# Designing a minibinder against EspC

The target was EspC, an excreted virulence factor associated with type VII (ESX) secretion in actinomycetes.

Target sequence: MGSSPQHPLESVHRARDALQQATTAQAHADPARQDLPAYGSALLGTLSALGGLTRVLADQLEQIDRERVRREALRDHPHEAVEHAIEHLNNLRRVLNMAVADAENYWSTVEHFWADTESPPEDRD

The binder was a helical protein of 82 residues.

Starting design: SVSKKARKKFEKFLKKVLKGDEEITDEDLESLGLDKLSKEEVAELFAIGNRPITESVAKGASKRARKNSRKLLKYMNKFIFQ

Computed backbone of the complex, before any changes:
């Protein structure tokens, strides 16, 4: 329901703005203990979505009409410029995959915070 | 966008993950058929599952449900990042 955005880049701007708002809100909050692992899951989702976007952008660059790109901005070596851009996006995706692994490790680590409590979680009677 | 059938199949599996009555096996994950979906379709399903998983964890989901959830999301990310 509701109108969809007219341009895909608008969705990216909204995602960045929402993350900035979440950062500000969390900085002013008293974090609940369960927020720590919940943010592990949420960060994983955010990084995964960004990884998907970088993949799509790299795929589109591989299909770009390099003749159209030549000499408009970087006239000396347009094929190398496109290849370098693709290489950077592929490297970015690789770094995001490593960041996903770190988010998983963070999530797994904070799970032990609750396991180390002396009392059972909620069914103690 | 992912088909309604694939979405319903995933949502039923997600309920099993969140319930936490049993461990999720690699065979269970393979039965989802994610290898037959596009990366964009897997990412769509990931987003569908990531939200309720996050809420479940925030509400104090059982240890097994949280472990199942991590295993599911890790498995799905392999398809998104390949």
């Amino acid at each position: 329901m509701g109108s969809s955005p007219q341009h895909p880049l608008e969705s990216v701007h909204r995602a960045r703005d929402a993350l900035q708002q979440a950062t500000t809100a969390q900085a002013h909050a008293d974090p609940a203990r369960q927020d720590l692992p919940a943010y592990g899951s949420a960060l994983l989702g955010t990084l995964s979505a960004l990884g998907g976007l970088t993949r799509v952008l790299a795929d589109q660059l591989e299909q770009i009409d390099r003749e159209r790109v030549r000499r408009e901005a970087l006239r000396d070596h347009p094929h190398e410029a496109v290849e370098h851009a693709i290489e950077h996006l592929n490297n970015l995706r690789r770094v995001l995959n490593m960041a996903v692994a770190d988010a998983e490790n963070y999530w797994s680590t904070v799970e032990h915070f609750w396991a180390d409590t002396e009392s059972p979680p909620e069914d103690r009677d | 966008s992912v088909s309604k059938k694939a979405r319903k199949k995933f949502e039923k599996f997600l309920k099993k993950v969140l319930k936490g009555d049993e461990e999720i096996t690699d065979e269970d994950l393979e039965s989802l058929g994610l290898d037959k979906l596009s990366k964009e379709e897997v990412a769509e399903l990931f987003a569908i599952g990531n939200r309720p998983i996050t809420e479940s964890v925030a509400k104090g989901a059982s240890k097994r449900a949280r472990k199942n959830s991590r295993k599911l999301l890790k498995y799905m990310n392999k398809f998104i990042f390949q």

The site lay on two helical stretches of the target. One ran from Gln34 to Val56, with many small side chains and the charged Arg55. The other ran from around Arg93 to Glu111 and included Trp107. The binder met them with its third and fourth helices.

All structures and changes in binding described here came from computation, not measurement. Each variant was built on, and compared with, the best design so far, called the working design. Residues belong to the binder unless assigned to the target.

## Phe46 to Gln and Ile53 to His

In the third helix, Phe46 lay against target Leu44, Gly45 and Ser48, and Ile53 against target Trp107. With both substitutions, predicted binding dropped sharply. No reliable bound arrangement emerged. Making two hydrophobic contacts polar probably did the damage, though their shares could not be separated.

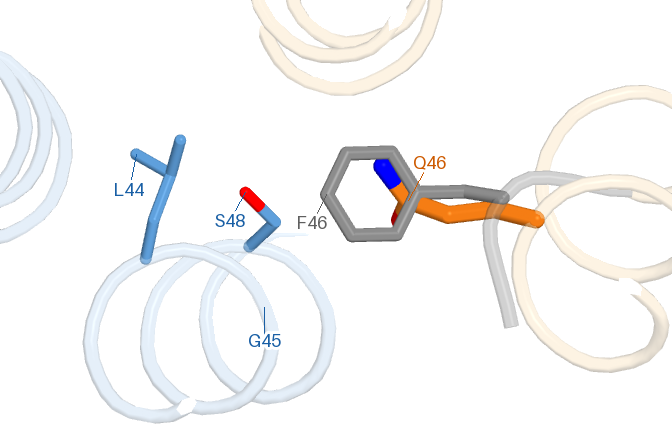
Phe46 to Gln beside target Leu44, Gly45 and Ser48, with the old side chain gray, the new one orange and target residues blue. Here and below, any dashes link polar atoms that lie close in one sampled model; the description keeps to bonds found in a majority of the models.

## Arg66 to Asn

Arg66, in the fourth helix, formed a salt bridge with target Glu111. For the Asn variant, the interface was predicted to bind far better, and it became the working design. Asn66 rested against target Trp107, which Val57 now also reached. A compact side chain may have let the binder settle around that ring, outweighing the lost bridge.

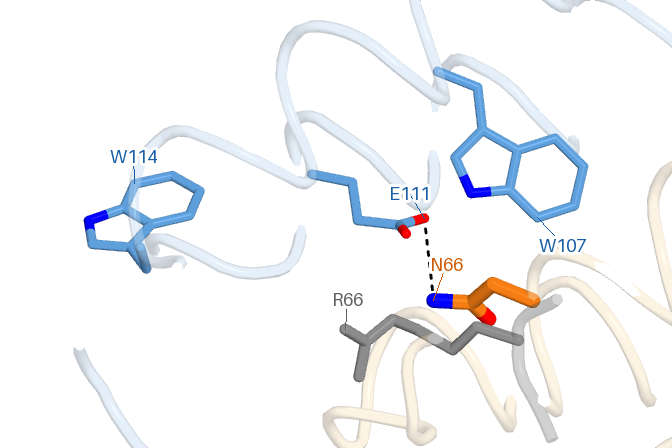
Arg66 to Asn with target Trp107, Glu111 and Trp114.

## Lys19 to Trp and Val57 to Leu

Lys19, in the first helix, had no lasting target contact, while Val57 touched target Pro37, Ala38 and Trp107. After these substitutions, the binder showed a predicted loss in affinity, and both were dropped. Trp19 stayed off the interface and Leu57 kept the same partners, so the contacts offered no clear explanation.

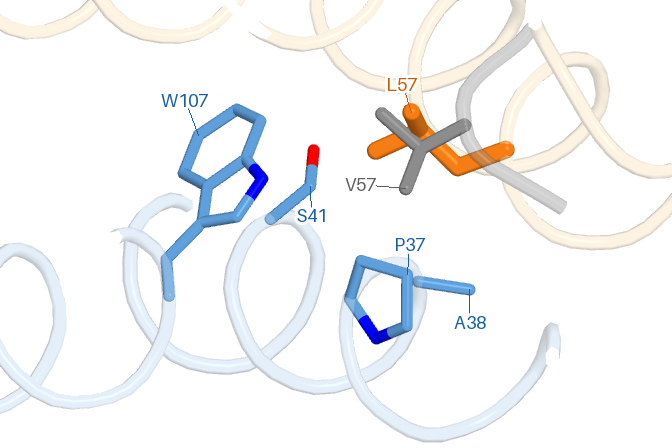
Val57 to Leu with target Pro37, Ala38, Ser41 and Trp107.

## Ile80 to Arg

Ile80, late in the fourth helix, grazed target Ser48, Gly52 and Arg55. Predicted binding fell with Arg, which was not kept. It hydrogen-bonded to the backbone of target Ser48, but neighboring Phe81 lost touch with target Leu96. Disturbed packing, or positive charge near target Arg55, may have outweighed the new bond.

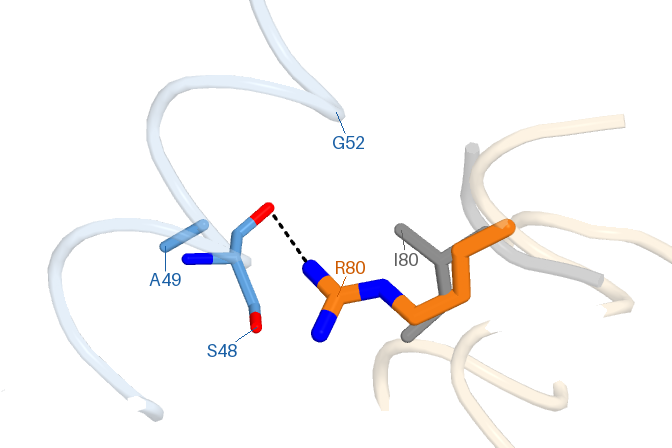
Ile80 to Arg with target Ser48, Ala49 and Gly52.

## Lys39 to Leu and Lys63 to Ser

Lys39, in the third helix, pressed against target Arg55, bringing like charges together. Lys63, in the fourth, only brushed target Glu111 and His112. This variant was predicted to bind better and became the working design.

Leu39 kept the contact without the repulsion, a plausible benefit, and Ser63 hydrogen-bonded to target Glu111. Target Arg55 also traded a salt bridge with Glu40 for a hydrogen bond to the backbone of Phe79. This comparison alone could not credit either substitution.

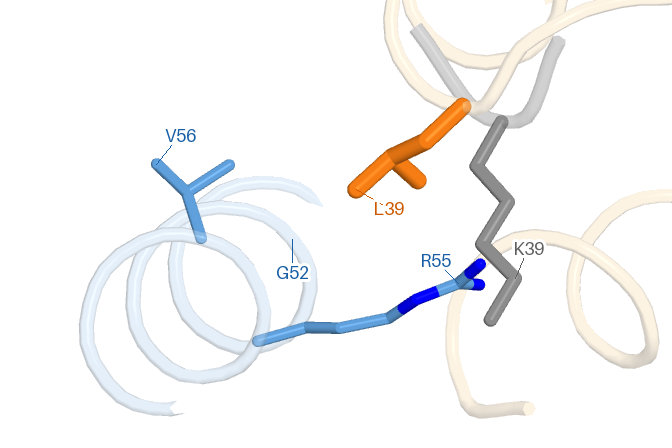
Lys39 to Leu with target Gly52, Arg55 and Val56.

## Phe81 to Met and Gln82 to Trp

Phe81 spanned both target stretches, touching target Ser48, Gly51, Arg93, Leu96, Asn97 and Val100. The terminal Gln82 skimmed target Arg55 and Arg93. The pair brought a loss in computed affinity and was set aside. Met81 no longer reached target Ser48 or Val100, and Trp82 remained peripheral. Flexible Met may have filled the space less well than a ring, although Trp82 could have contributed.

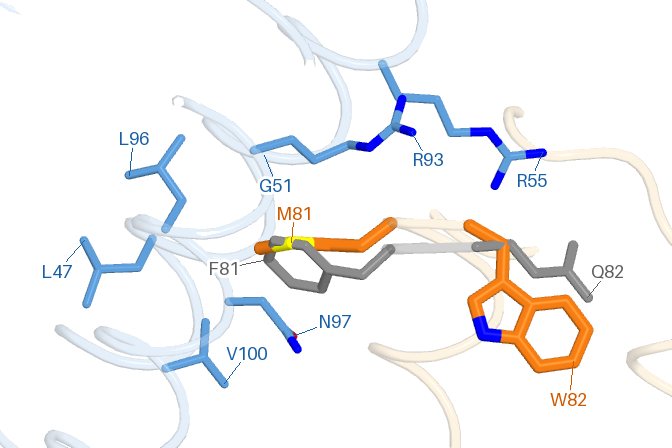
Phe81 to Met and Gln82 to Trp with target Leu47, Gly51, Arg55, Arg93, Leu96, Asn97 and Val100.

## Phe46 to Leu

Phe46 still covered target Leu44, Gly45 and Ser48. With Leu, modelled binding dropped, so Phe stayed. Leu46 only grazed target Ser48, and Asn50 lost its hydrogen bonds to target Ser41. Glycine leaves a flat patch on a helix, which probably suited a ring better than a branched chain.

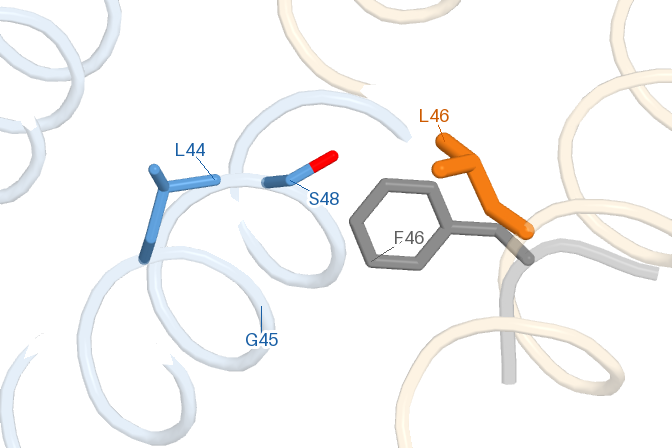
Phe46 to Leu with target Leu44, Gly45 and Ser48.

## Leu39 to His and Ile53 to Ala

Leu39 leaned on target Arg55, and Ile53 on target Trp107. The variant's interface was predicted to bind worse, and neither substitution was kept. His39 added a hydrogen bond to target Arg55, while Ala53 fell short of the tryptophan. That lost packing was a plausible cause, but was not tested alone.

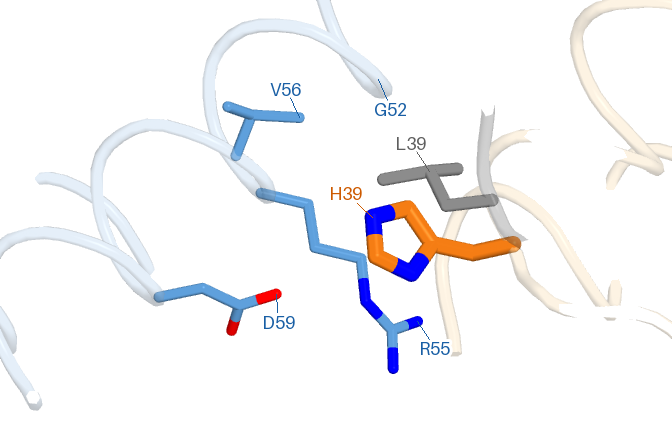
Leu39 to His with target Gly52, Arg55, Val56 and Asp59.

## Ala43 to Leu

Ala43, in the third helix, made no persistent target contact. With Leu, predicted affinity roughly matched that of the working design, which kept Ala. Leu43 reached target Gly52, but this extra contact apparently added little.

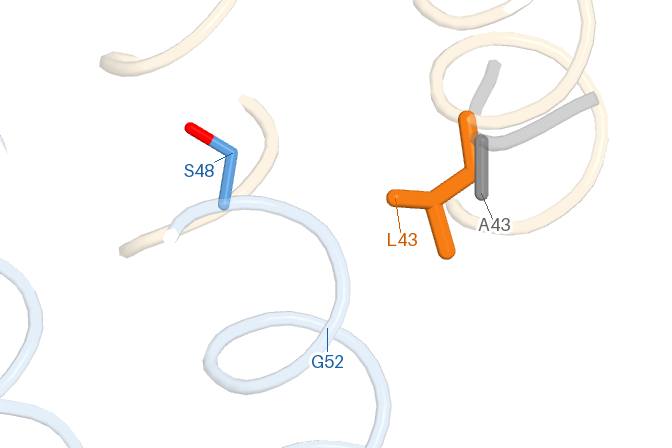
Ala43 to Leu with target Ser48 and Gly52.

## Ser69 to Gly and Asn77 to Thr

In the fourth helix, Ser69 touched target Trp107 and Asn77 hydrogen-bonded to target Ser48. Predicted binding stayed about level, and the working design was unchanged. Gly69 made little contact, Thr77 moved against target Val100, and Lys74 gained a salt bridge with target Glu104. Gains and losses may have cancelled.

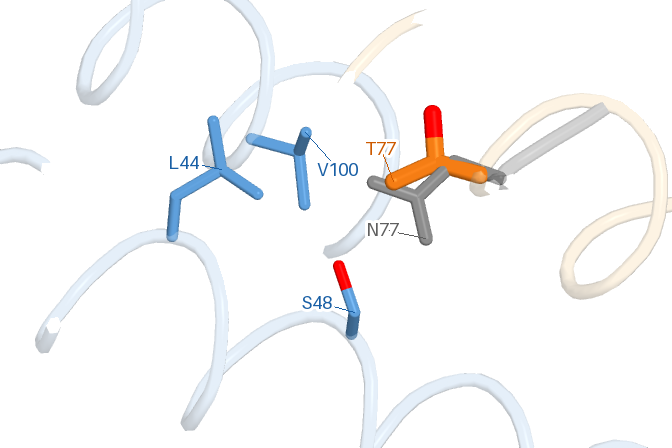
Asn77 to Thr with target Leu44, Ser48 and Val100.

## Phe46 to Ile

Here Ile replaced the ring lying over target Leu44, Gly45 and Ser48. The variant was predicted to bind far worse and was discarded. Like Leu, Ile barely reached target Ser48, and Asn50 lost its bonds to target Ser41. Leu73 also left target Trp107. Hydrophobicity alone seemed insufficient, and branching near the backbone, awkward in helices, may have deepened the loss.

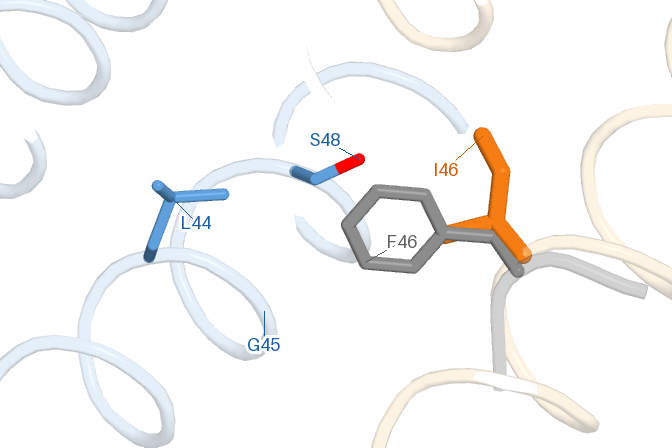
Phe46 to Ile with target Leu44, Gly45 and Ser48.

## Ile80 to Ala

In the working design, the backbone of Ile80 hydrogen-bonded to target Arg55. Ala caused a large loss in predicted affinity and was not kept. That bond disappeared, and Phe81 lost contact with target Arg93 and Val100. Since Arg here had also disturbed Phe81, Ile probably helped position the end of the helix.

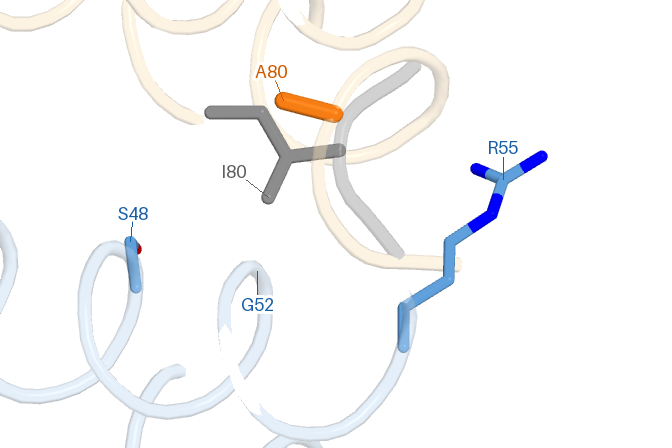
Ile80 to Ala with target Ser48, Gly52 and Arg55.

## Arg70 to Phe

Arg70, in the fourth helix, lay along target Glu104, Trp107 and Ser108 and formed a salt bridge with target Glu111. Computed binding dropped steeply with Phe, so Arg remained. The ring still touched target Glu104 and Trp107 but could not pair with Glu111, suggesting that charge mattered on this acidic patch.

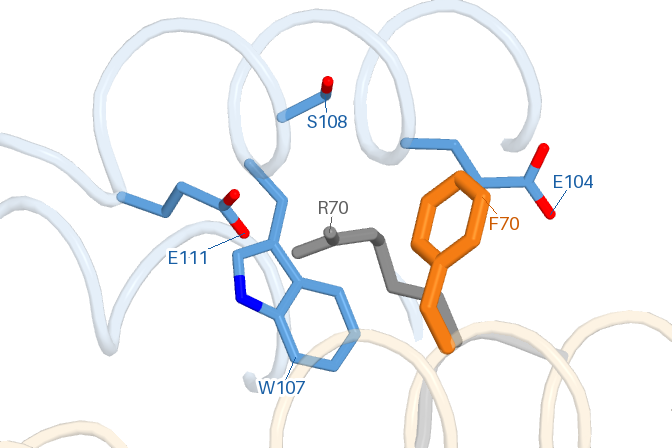
Arg70 to Phe with target Glu104, Trp107, Ser108 and Glu111.

## Asn66 to Phe

Asn66 now sat against target Trp107 and Glu111. For the Phe variant, the interface was predicted to bind much worse, and Asn was retained. Phe66 kept both contacts and added target Pro37, while Arg70 lost touch with target Glu104. With Arg and Phe both trailing Asn, bulk here probably crowded the interface.

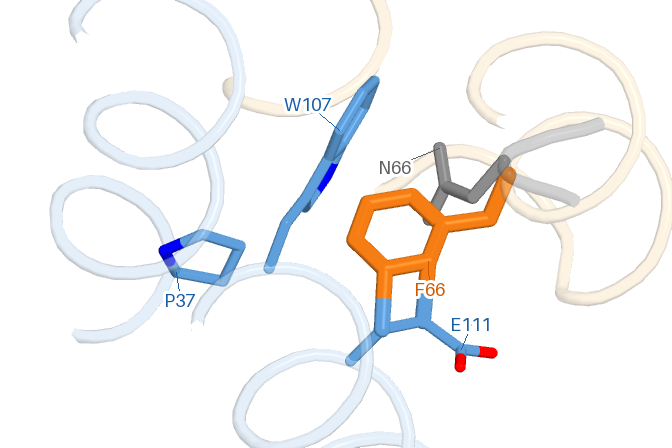
Asn66 to Phe with target Pro37, Trp107 and Glu111.

## Arg70 to Ser

Ser replaced the arginine that reached across target Glu104, Trp107 and Ser108 to Glu111. The predicted loss in affinity was large, and Arg stayed. Ser70 touched only target Trp107. Both replacements at this position had removed the salt bridge, pointing to a need for length combined with positive charge.

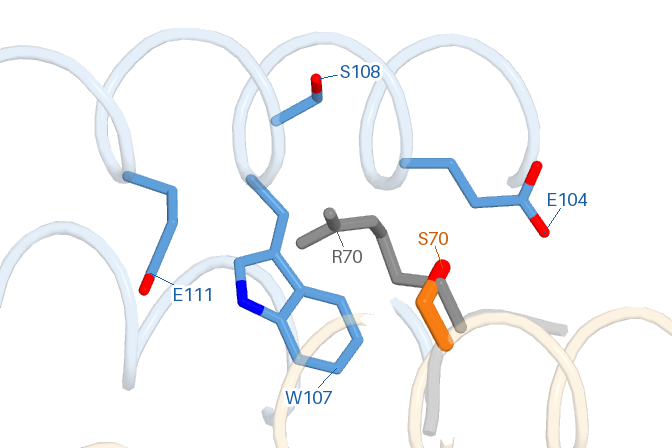
Arg70 to Ser with target Glu104, Trp107, Ser108 and Glu111.

## Phe46 to Arg and Lys74 to Trp

Phe46 covered the patch around target Gly45, while Lys74, in the fourth helix, brushed target Glu104. Predicted binding fell sharply, and the pair was discarded. Arg46 hydrogen-bonded to target Ser48 but gave up the packing, and Asn50 again lost target Ser41. Trp74 remained marginal. The resemblance to Leu46 and Ile46 implicated the missing ring, without excluding an effect of Trp74.

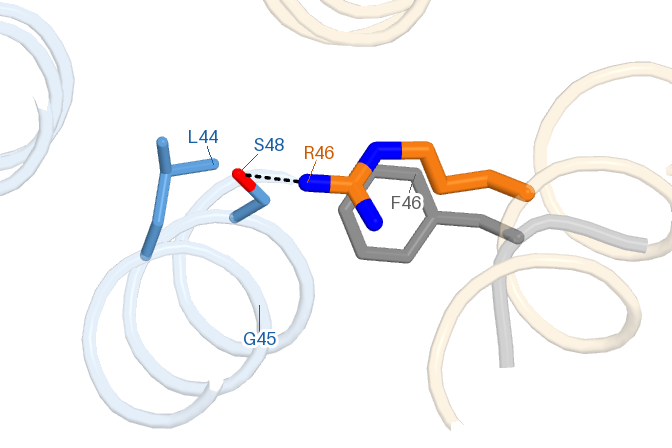
Phe46 to Arg with target Leu44, Gly45 and Ser48.

## Ser63 to Lys

Ser63 hydrogen-bonded to target Glu111. With the original Lys restored, the variant was predicted to bind about equally well, and the working design kept Ser. Lys63 only skimmed target Glu111, His112 and Ala115. The hydrogen bond thus seemed dispensable, making Lys39 to Leu the likely source of the earlier paired gain.

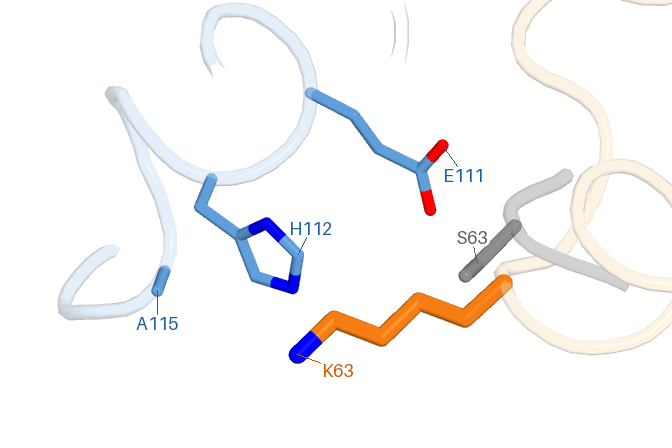
Ser63 to Lys with target Glu111, His112 and Ala115.

## The best design

The best design carried Lys39 to Leu, Lys63 to Ser and Arg66 to Asn. It was predicted to bind far better than the start, with a confidently modelled interface.

Final design: SVSKKARKKFEKFLKKVLKGDEEITDEDLESLGLDKLSLEEVAELFAIGNRPITESVAKGASSRANKNSRKLLKYMNKFIFQ

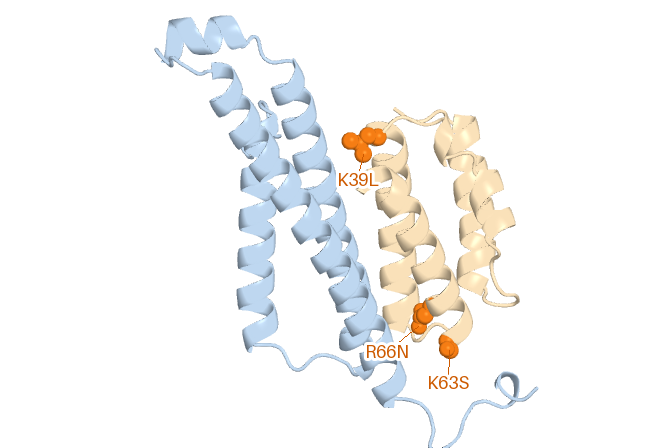
The final complex, with the target pale blue, the binder pale orange and side chains differing from the start as orange spheres.

## What EspC wants from a binder

The predictions favored Phe at binder position 46, over target Gly45, where it appeared to support the hydrogen bonds from Asn50 to target Ser41. They favored long, positive Arg at 70, paired with target Glu111, and compact Asn at 66, beside target Trp107. Ile80 seemed to brace Phe81 between the two target stretches, and uncharged Leu39 suited target Arg55. Support for Phe81, Ile53 and Val57 was weaker, since they changed only alongside other residues. Positions 43 and 63 tolerated the alternatives tried, as did 69 and 77 together.

The predictions argued against losing the ring at 46, bulk at 66, a neutral residue at 70, a tiny or positive side chain at 80, and probably positive charge at 39. Added contacts alone did not ensure better predicted binding, especially when neighboring residues lost theirs.